Binding a Helical Face of LYR Motif-Containing Protein 2

How does a binder hold on to a surface where oily and aromatic side chains lie among charged and polar ones? It has to cover the nonpolar patches without stripping water from polar groups that then find no partner. That is the problem posed by this largely helical site on LYR motif-containing protein 2 from Noctuoidea. Every structure and outcome here comes from a computer model, and none from an assay.

The target sequence: MSTKLPKKTLHLKQFLLRQEVLKLYRDIFRTLRHVKDEANKAEMADWARIDFKNNMHETDEATIKNMLHYGKKSLKDLQQLTGYTKKS

The starting minibinder, 90 residues long: GPKEEKIEEIEEEIIAIAFRLGMLEPVIHVLLRQIAKYKRMLKSKKTSKKERKEAKKQIKIKKKRLKANKAEFAENSIKLAEKKAELAAQ

Computed backbone of the complex, before any changes:
Amino acid sequence: MSTKLPKKTLHLKQFLLRQEVLKLYRDIFRTLRHVKDEANKAEMADWARIDFKNNMHETDEATIKNMLHYGKKSLKDLQQLTGYTKKS
Amino acid sequence: GPKEEKIEEIEEEIIAIAFRLGMLEPVIHVLLRQIAKYKRMLKSKKTSKKERKEAKKQIKIKKKRLKANKAEFAENSIKLAEKKAELAAQ
């Protein structure tokens, strides 16, 4: 039986997608720390926070995957513009 | 210097605007897809009366959100072009 994980609390696919969403926003917030202007940084963080809250309630797999695709593209662009990369 | 400070300010504004556009784009795509889904439900004979009422409600809500998001996208696209031109003039 499933002694390692809560059975039926979350569908495995939905759980994995949720983890990807959490990681995406964590990486976005980490990258935003490298925006130099404090007022600009605060505004961008507010936008990201609101966007994250709106996306938390999404349950449709295709919609989540679409948001992840564009969100990862936005993260990469932000990293290039700020000069920050996770591995550097 | 004052010129370097101005350039840095413009570049920071470009970063913020580009980030906002990147957040708006996927929302617009999702809303369009969701509206299309509900419209297909309204055309299906298998869709119940309760489901049709919900679909009509969701289409109205999502079209309103779509109009607002498209307007903000258009506004920020103009601002981005203006800031890029301002930067090029430095």
């Amino acid at each position: 039986m499933s002694t390692k994980l809560p059975k039926k609390t979350l569908h495995l696919k939905q759980f994995l997608l949720r983890q990807e969403v959490l990681k995406l926003y964590r990486d976005i917030f980490r990258t935003l720390r490298h925006v130099k202007d404090e007022a600009n940084k605060a505004e961008m963080a507010d936008w990201a926070r609101i966007d994250f809250k709106n996306n938390m309630h999404e349950t449709d797999e295709a919609t989540i995957k679409n948001m992840l695709h564009y969100g990862k593209k936005s993260l990469k662009d932000l990293q290039q513009l700020t000069g920050y990369t996770k591995k550097s | 210097g004052p010129k370097e400070e101005k350039i840095e300010e413009i570049e920071e504004e470009i970063i913020a605007i580009a980030f906002r556009l990147g957040m708006l784009e996927p929302v617009i795509h999702v809303l369009l897809r969701q509206i299309a889904k509900y419209k297909r439900m309204l055309k299906s004979k298998k869709t119940s009366k309760k489901e049709r009422k919900e679909a009509k409600k969701q289409i109205k809500i999502k079209k309103k959100r779509l109009k607002a998001n498209k307007a903000e996208f258009a506004e920020n696209s103009i601002k981005l072009a203006e800031k890029k031109a301002e930067l090029a003039a430095q």

Each design is made from the best one so far, called the parent. Every swap is in the binder's first helix.

1. What happens with A18Y/H29Y, two tyrosines at once, where A18 only grazes target L81 and H29 rests against target Y70? The design is far less likely to bind, by the model. It cannot be placed reliably on the target, so no contacts explain the result, and neither swap can be singled out.

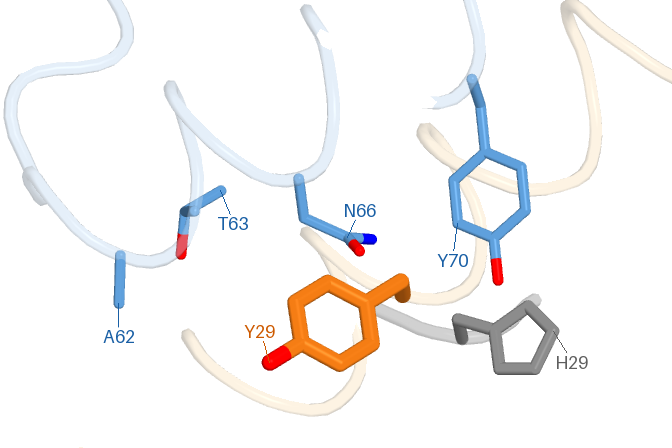
H29Y is shown near target A62, T63, N66 and Y70, with the old side chain gray, the new one orange and target residues blue. Only one of the repeated predictions is pictured each time, with dashes for its possible hydrogen bonds; a bond that most other predictions lack is treated as absent in the text.

2. A16 sits against target M44 and W47, so how does A16E fare? Predicted affinity is much lower. Again the model settles on no dependable arrangement. Plausibly, a longer, charged side chain has neither room nor enough water beside these nonpolar neighbors.

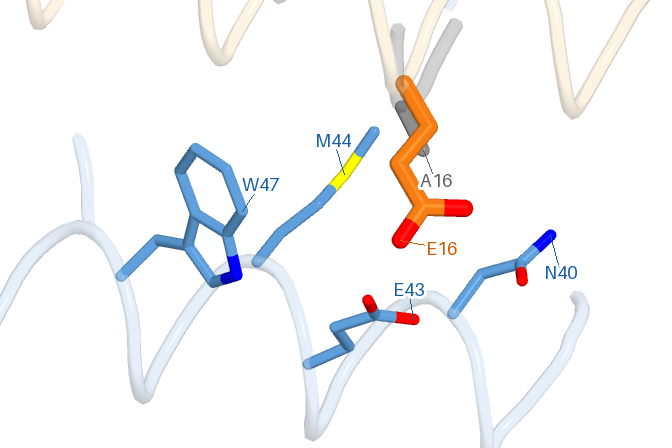
A16E is shown with target N40, E43, M44 and W47.

3. What about I15T, which puts a smaller, polar residue where isoleucine touches target M44 and L81? It ranks worse. Threonine keeps target L81 but exchanges M44 for D77, which suggests that the fuller hydrocarbon side chain covers this patch better.

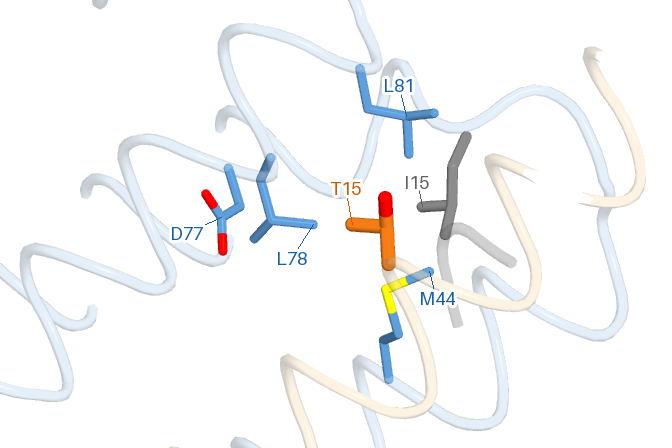
I15T is shown with target M44, D77, L78 and L81.

4. P26 lies against target Y70. What does P26M do? It outperforms the start by a wide margin in silico and becomes the parent. Methionine reaches target D51 and M67 as well as Y70, while binder E25 gains a salt bridge to target K73. The likely benefit is twofold: a long, flexible side chain fills more space, and the helix regains the backbone hydrogen bond that proline cannot donate.

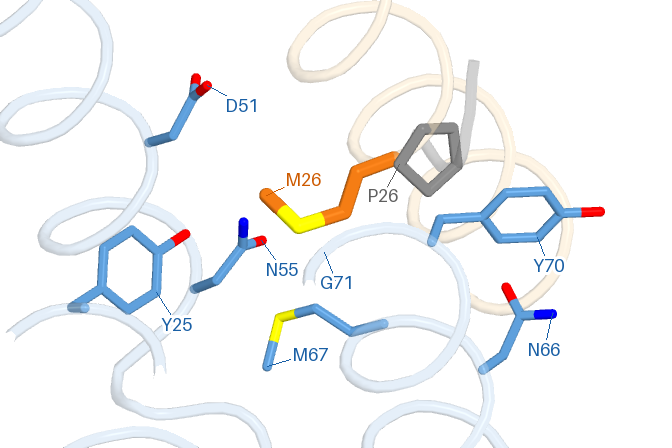
P26M is shown with target residues including D51, M67, Y70 and G71.

5. In this parent, H29 both touches target Y70 and hydrogen-bonds to it. How does H29Y do alone? It is computed to be strongly unfavorable. Tyrosine contacts target T63, N66 and Y70, but its hydrogen bond goes to N66, and binder E25 loses its salt bridge. The larger ring may upset the polar pairings around target Y70.

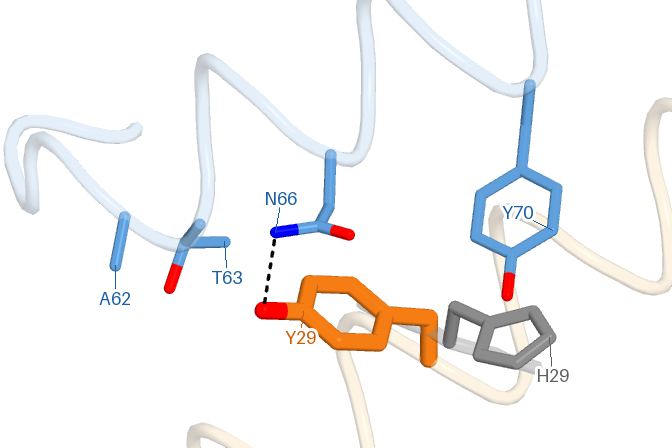
H29Y is shown with target A62, T63, N66 and Y70.

6. E25 touches target Y70 and pairs with K73, while M26 meets target D51, M67 and Y70. What if E25D/M26W shortens one and enlarges the other? The design ranks far worse. Tryptophan reaches target L24, Y25 and I28 and hydrogen-bonds to the M67 backbone, but aspartate loses the salt bridge, and binder F19 leaves target I28. The lost pairing, crowding by the ring, or both could be responsible.

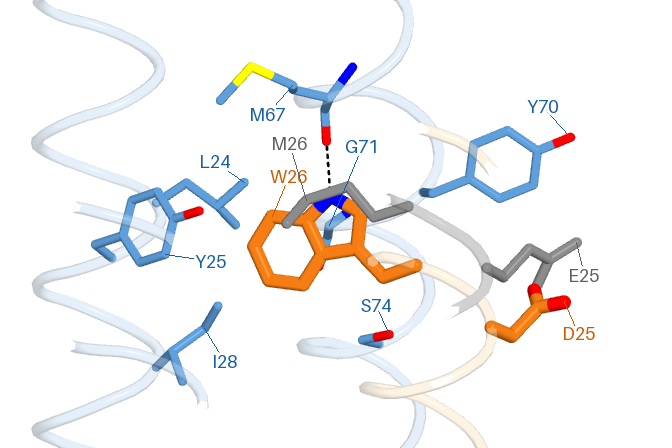
E25D/M26W is shown with target residues including L24, Y25, I28, M67 and Y70.

7. M23 leans on target D51. How does M23N, a polar amide beside that acid, compare? Predicted affinity falls sharply. Asparagine only brushes target W47, D51 and S74, so it is probably too short and polar to fill the space methionine occupies.

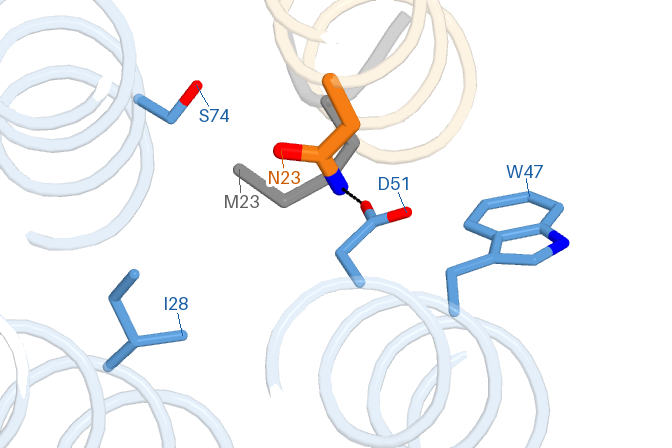
M23N is shown with target I28, W47, D51 and S74.

8. E12 touches target K36 and D37 and hydrogen-bonds to their backbone, while E13 hardly reaches target N40. What comes of trimming both with E12G/E13A? The design is more likely to bind, by the model, and both swaps carry forward. G12 retains a backbone hydrogen bond to target N40, and A13 stays marginal. Binder R20 gains a salt bridge to target D51, and binder M26 adds target F52 and G71. Shedding bulk and negative charge near target D37 may let the helix settle, though neither swap is tested alone.

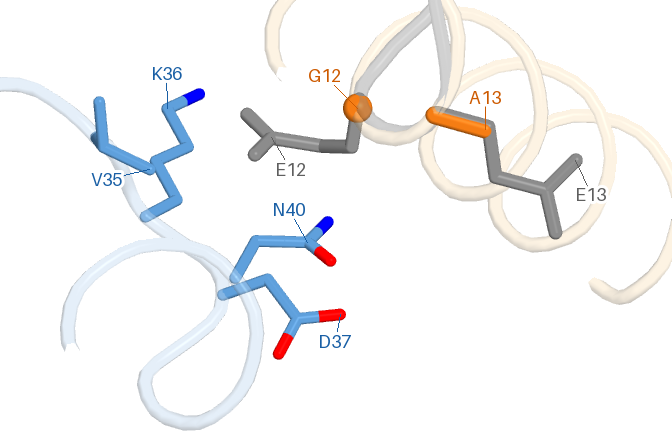
E12G/E13A is shown with target V35, K36, D37 and N40.

9. M23 now skims target I28, A48, D51, F52 and S74, and R33 lies along target A62, T63 and N66. Where does M23R/R33Y land? It underperforms badly in silico. R23 forms a salt bridge with target D51, but binder R20 loses its own, and Y33 gives up target N66. The new arginine may merely displace an existing partner, although its effect cannot be separated from the tyrosine's.

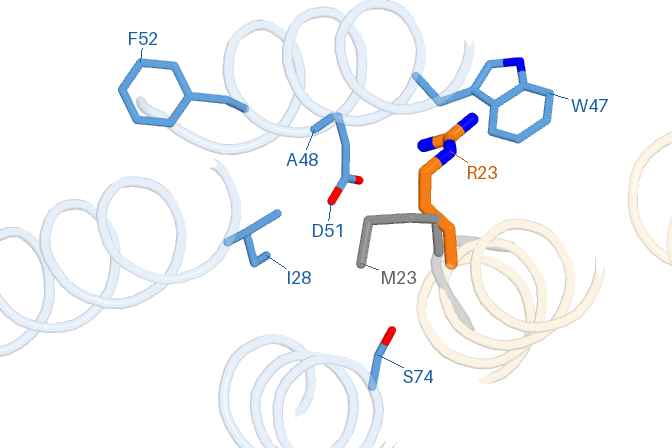
M23R is shown with target residues including W47, A48, D51 and F52.

10. With M26 nestled among target F52, M67, Y70 and G71, what does M26V bring? Predicted affinity is lower. Valine reaches only target Y70, as proline did. This suggests that methionine contributes through its length, beyond simply relieving the helix of a proline.

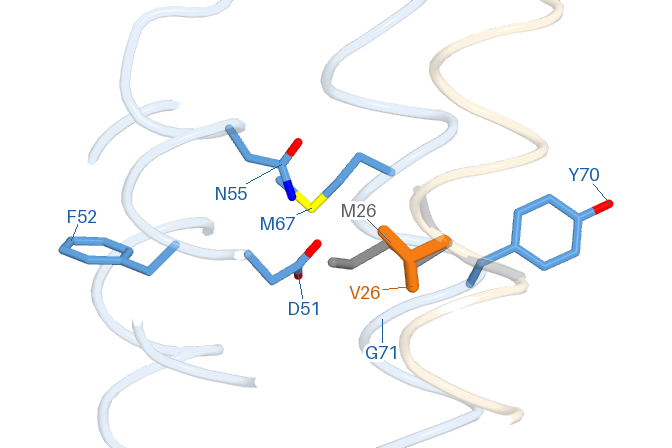
M26V is shown with target residues including F52, M67, Y70 and G71.

11. What should we expect from R33S, which cuts back the long side chain covering target A62, T63 and N66? The swap is computed to be favorable, and this design is the new parent. Serine hydrogen-bonds to both the side chain and backbone of target T63, while binder V30 and K37 gain contact with target T63 and D60, respectively. A small hydroxyl group seems to allow a closer approach here.

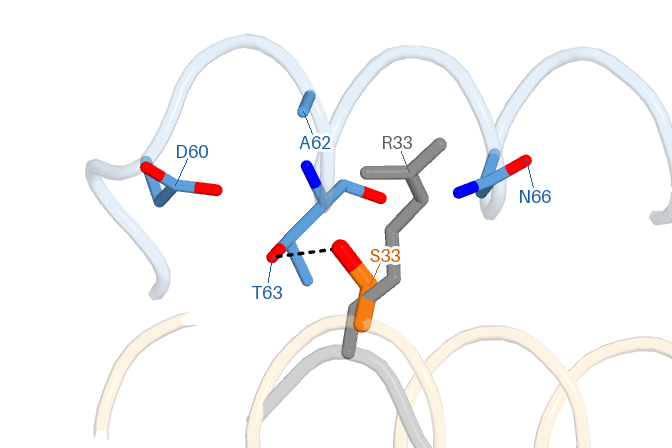
R33S is shown with target D60, A62, T63 and N66.

12. E25 still rests on target Y70 and pairs with K73. How does E25T rank? It comes out worse than the parent. Threonine keeps the contact with the ring but has no charge to offer the lysine, and the missing salt bridge is the likely cost.

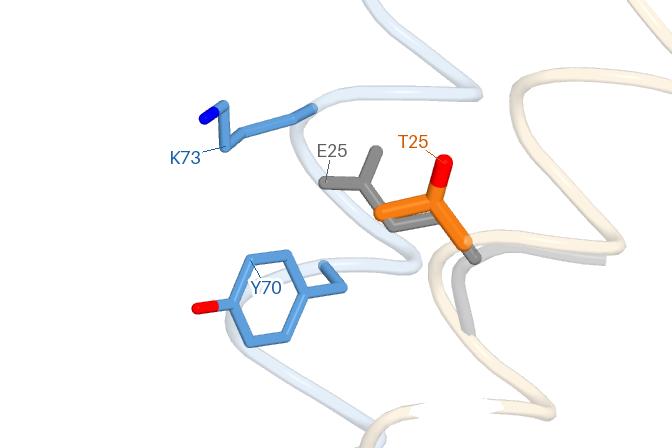
E25T is shown with target Y70 and K73.

13. V30 fits against target T63 and M67, and Q34 hydrogen-bonds to target E58. What follows from V30Y/Q34K? By the model, binding is much less likely. K34 makes a salt bridge with target E58, while Y30 touches target E58 and T63 but loses M67. The ring may be too large for the valine's place, but the two swaps are not tested apart.

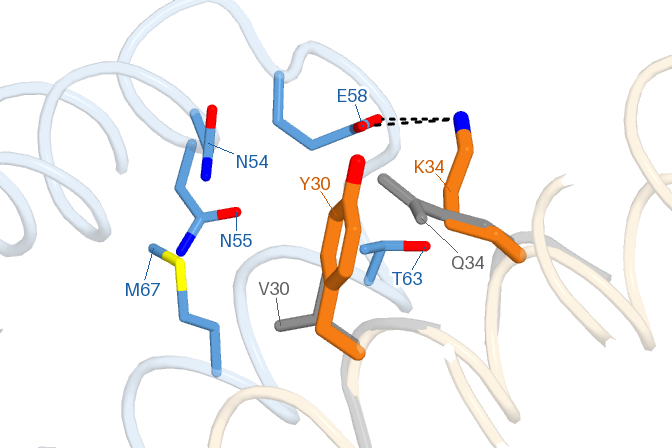
V30Y/Q34K is shown with target residues including E58, T63 and M67.

14. G22 scarcely meets target S74, so what happens when G22Q gives it a side chain? The design underperforms in silico. Glutamine hydrogen-bonds to target S74 and also touches D77. These added contacts do not explain the decline.

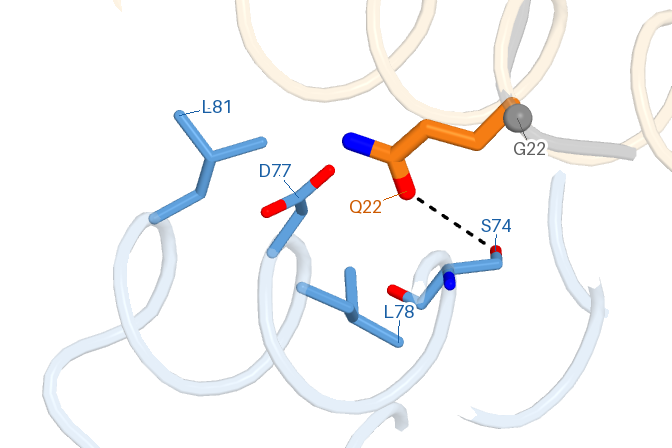
G22Q is shown with target S74, D77, L78 and L81.

15. F19 sits among target I28, M44, A48 and L78. How does F19L, smaller but still hydrophobic, behave there? It ranks far below the parent. Leucine keeps target M44 and L78 but loses I28 and A48, so this pocket appears to need the size and shape of the ring.

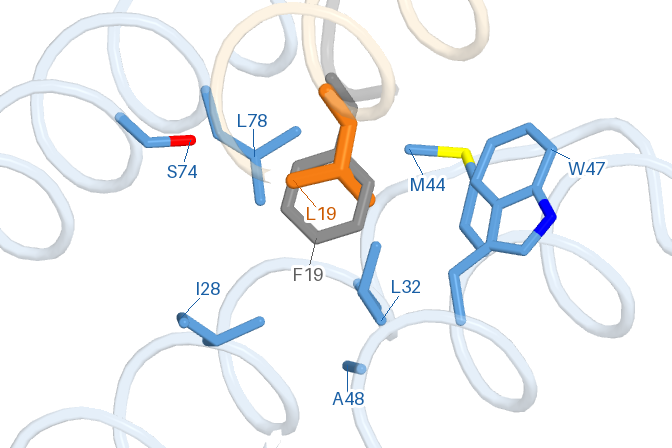
F19L is shown with target residues including I28, M44, A48 and L78.

16. What about E25Q, which nearly preserves the shape of the glutamate that meets target Y70 and K73 but removes its charge? Predicted affinity is lower. Glutamine stays on target Y70 without forming the salt bridge. Together with E25T, this points to charge as the feature that matters, though both designs also lose contacts with target D51 and F52.

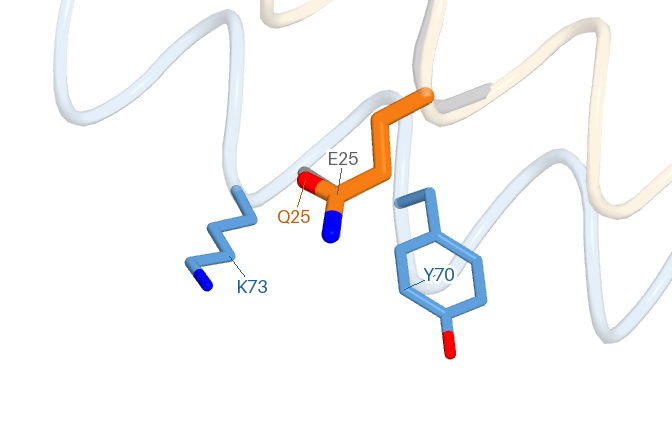
E25Q is shown with target Y70 and K73.

The best overall is design 11, which carries E12G/E13A/P26M/R33S and ranks far better than the start, with a confidently predicted interface.

Its sequence: GPKEEKIEEIEGAIIAIAFRLGMLEMVIHVLLSQIAKYKRMLKSKKTSKKERKEAKKQIKIKKKRLKANKAEFAENSIKLAEKKAELAAQ

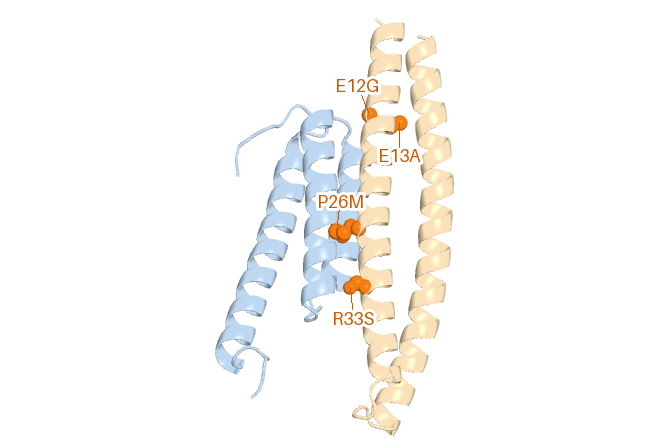
The whole final complex is shown with the target pale blue, the binder pale orange and the side chains that differ from the start as orange spheres.

So what does this target want from a binder? The predictions favor a helix with two nonpolar anchors: the aromatic F19 among target I28, M44, A48 and L78, and the long, flexible M26 against target F52, M67, Y70 and G71. Around them, they favor hydrophobic residues at binder positions 15 and 23, a small alanine at 16, glycine at 22 and probably a compact valine at 30.

Among polar contacts, the model prefers glutamate at 25 for target K73, histidine at 29 for target Y70 and serine at 33 for target T63, with binder Q34 and K37 meeting the target's acidic loop at E58 and D60. Small, neutral residues at binder positions 12 and 13 are favored as a pair.

The predictions argue against proline or valine at 26, an acid at 16, a neutral residue at 25, tyrosine at 29, and the smaller side chains tried at 15, 19 and 23. They also caution against judging a swap by its new contacts alone, since several designs gain a hydrogen bond or salt bridge and still rank worse.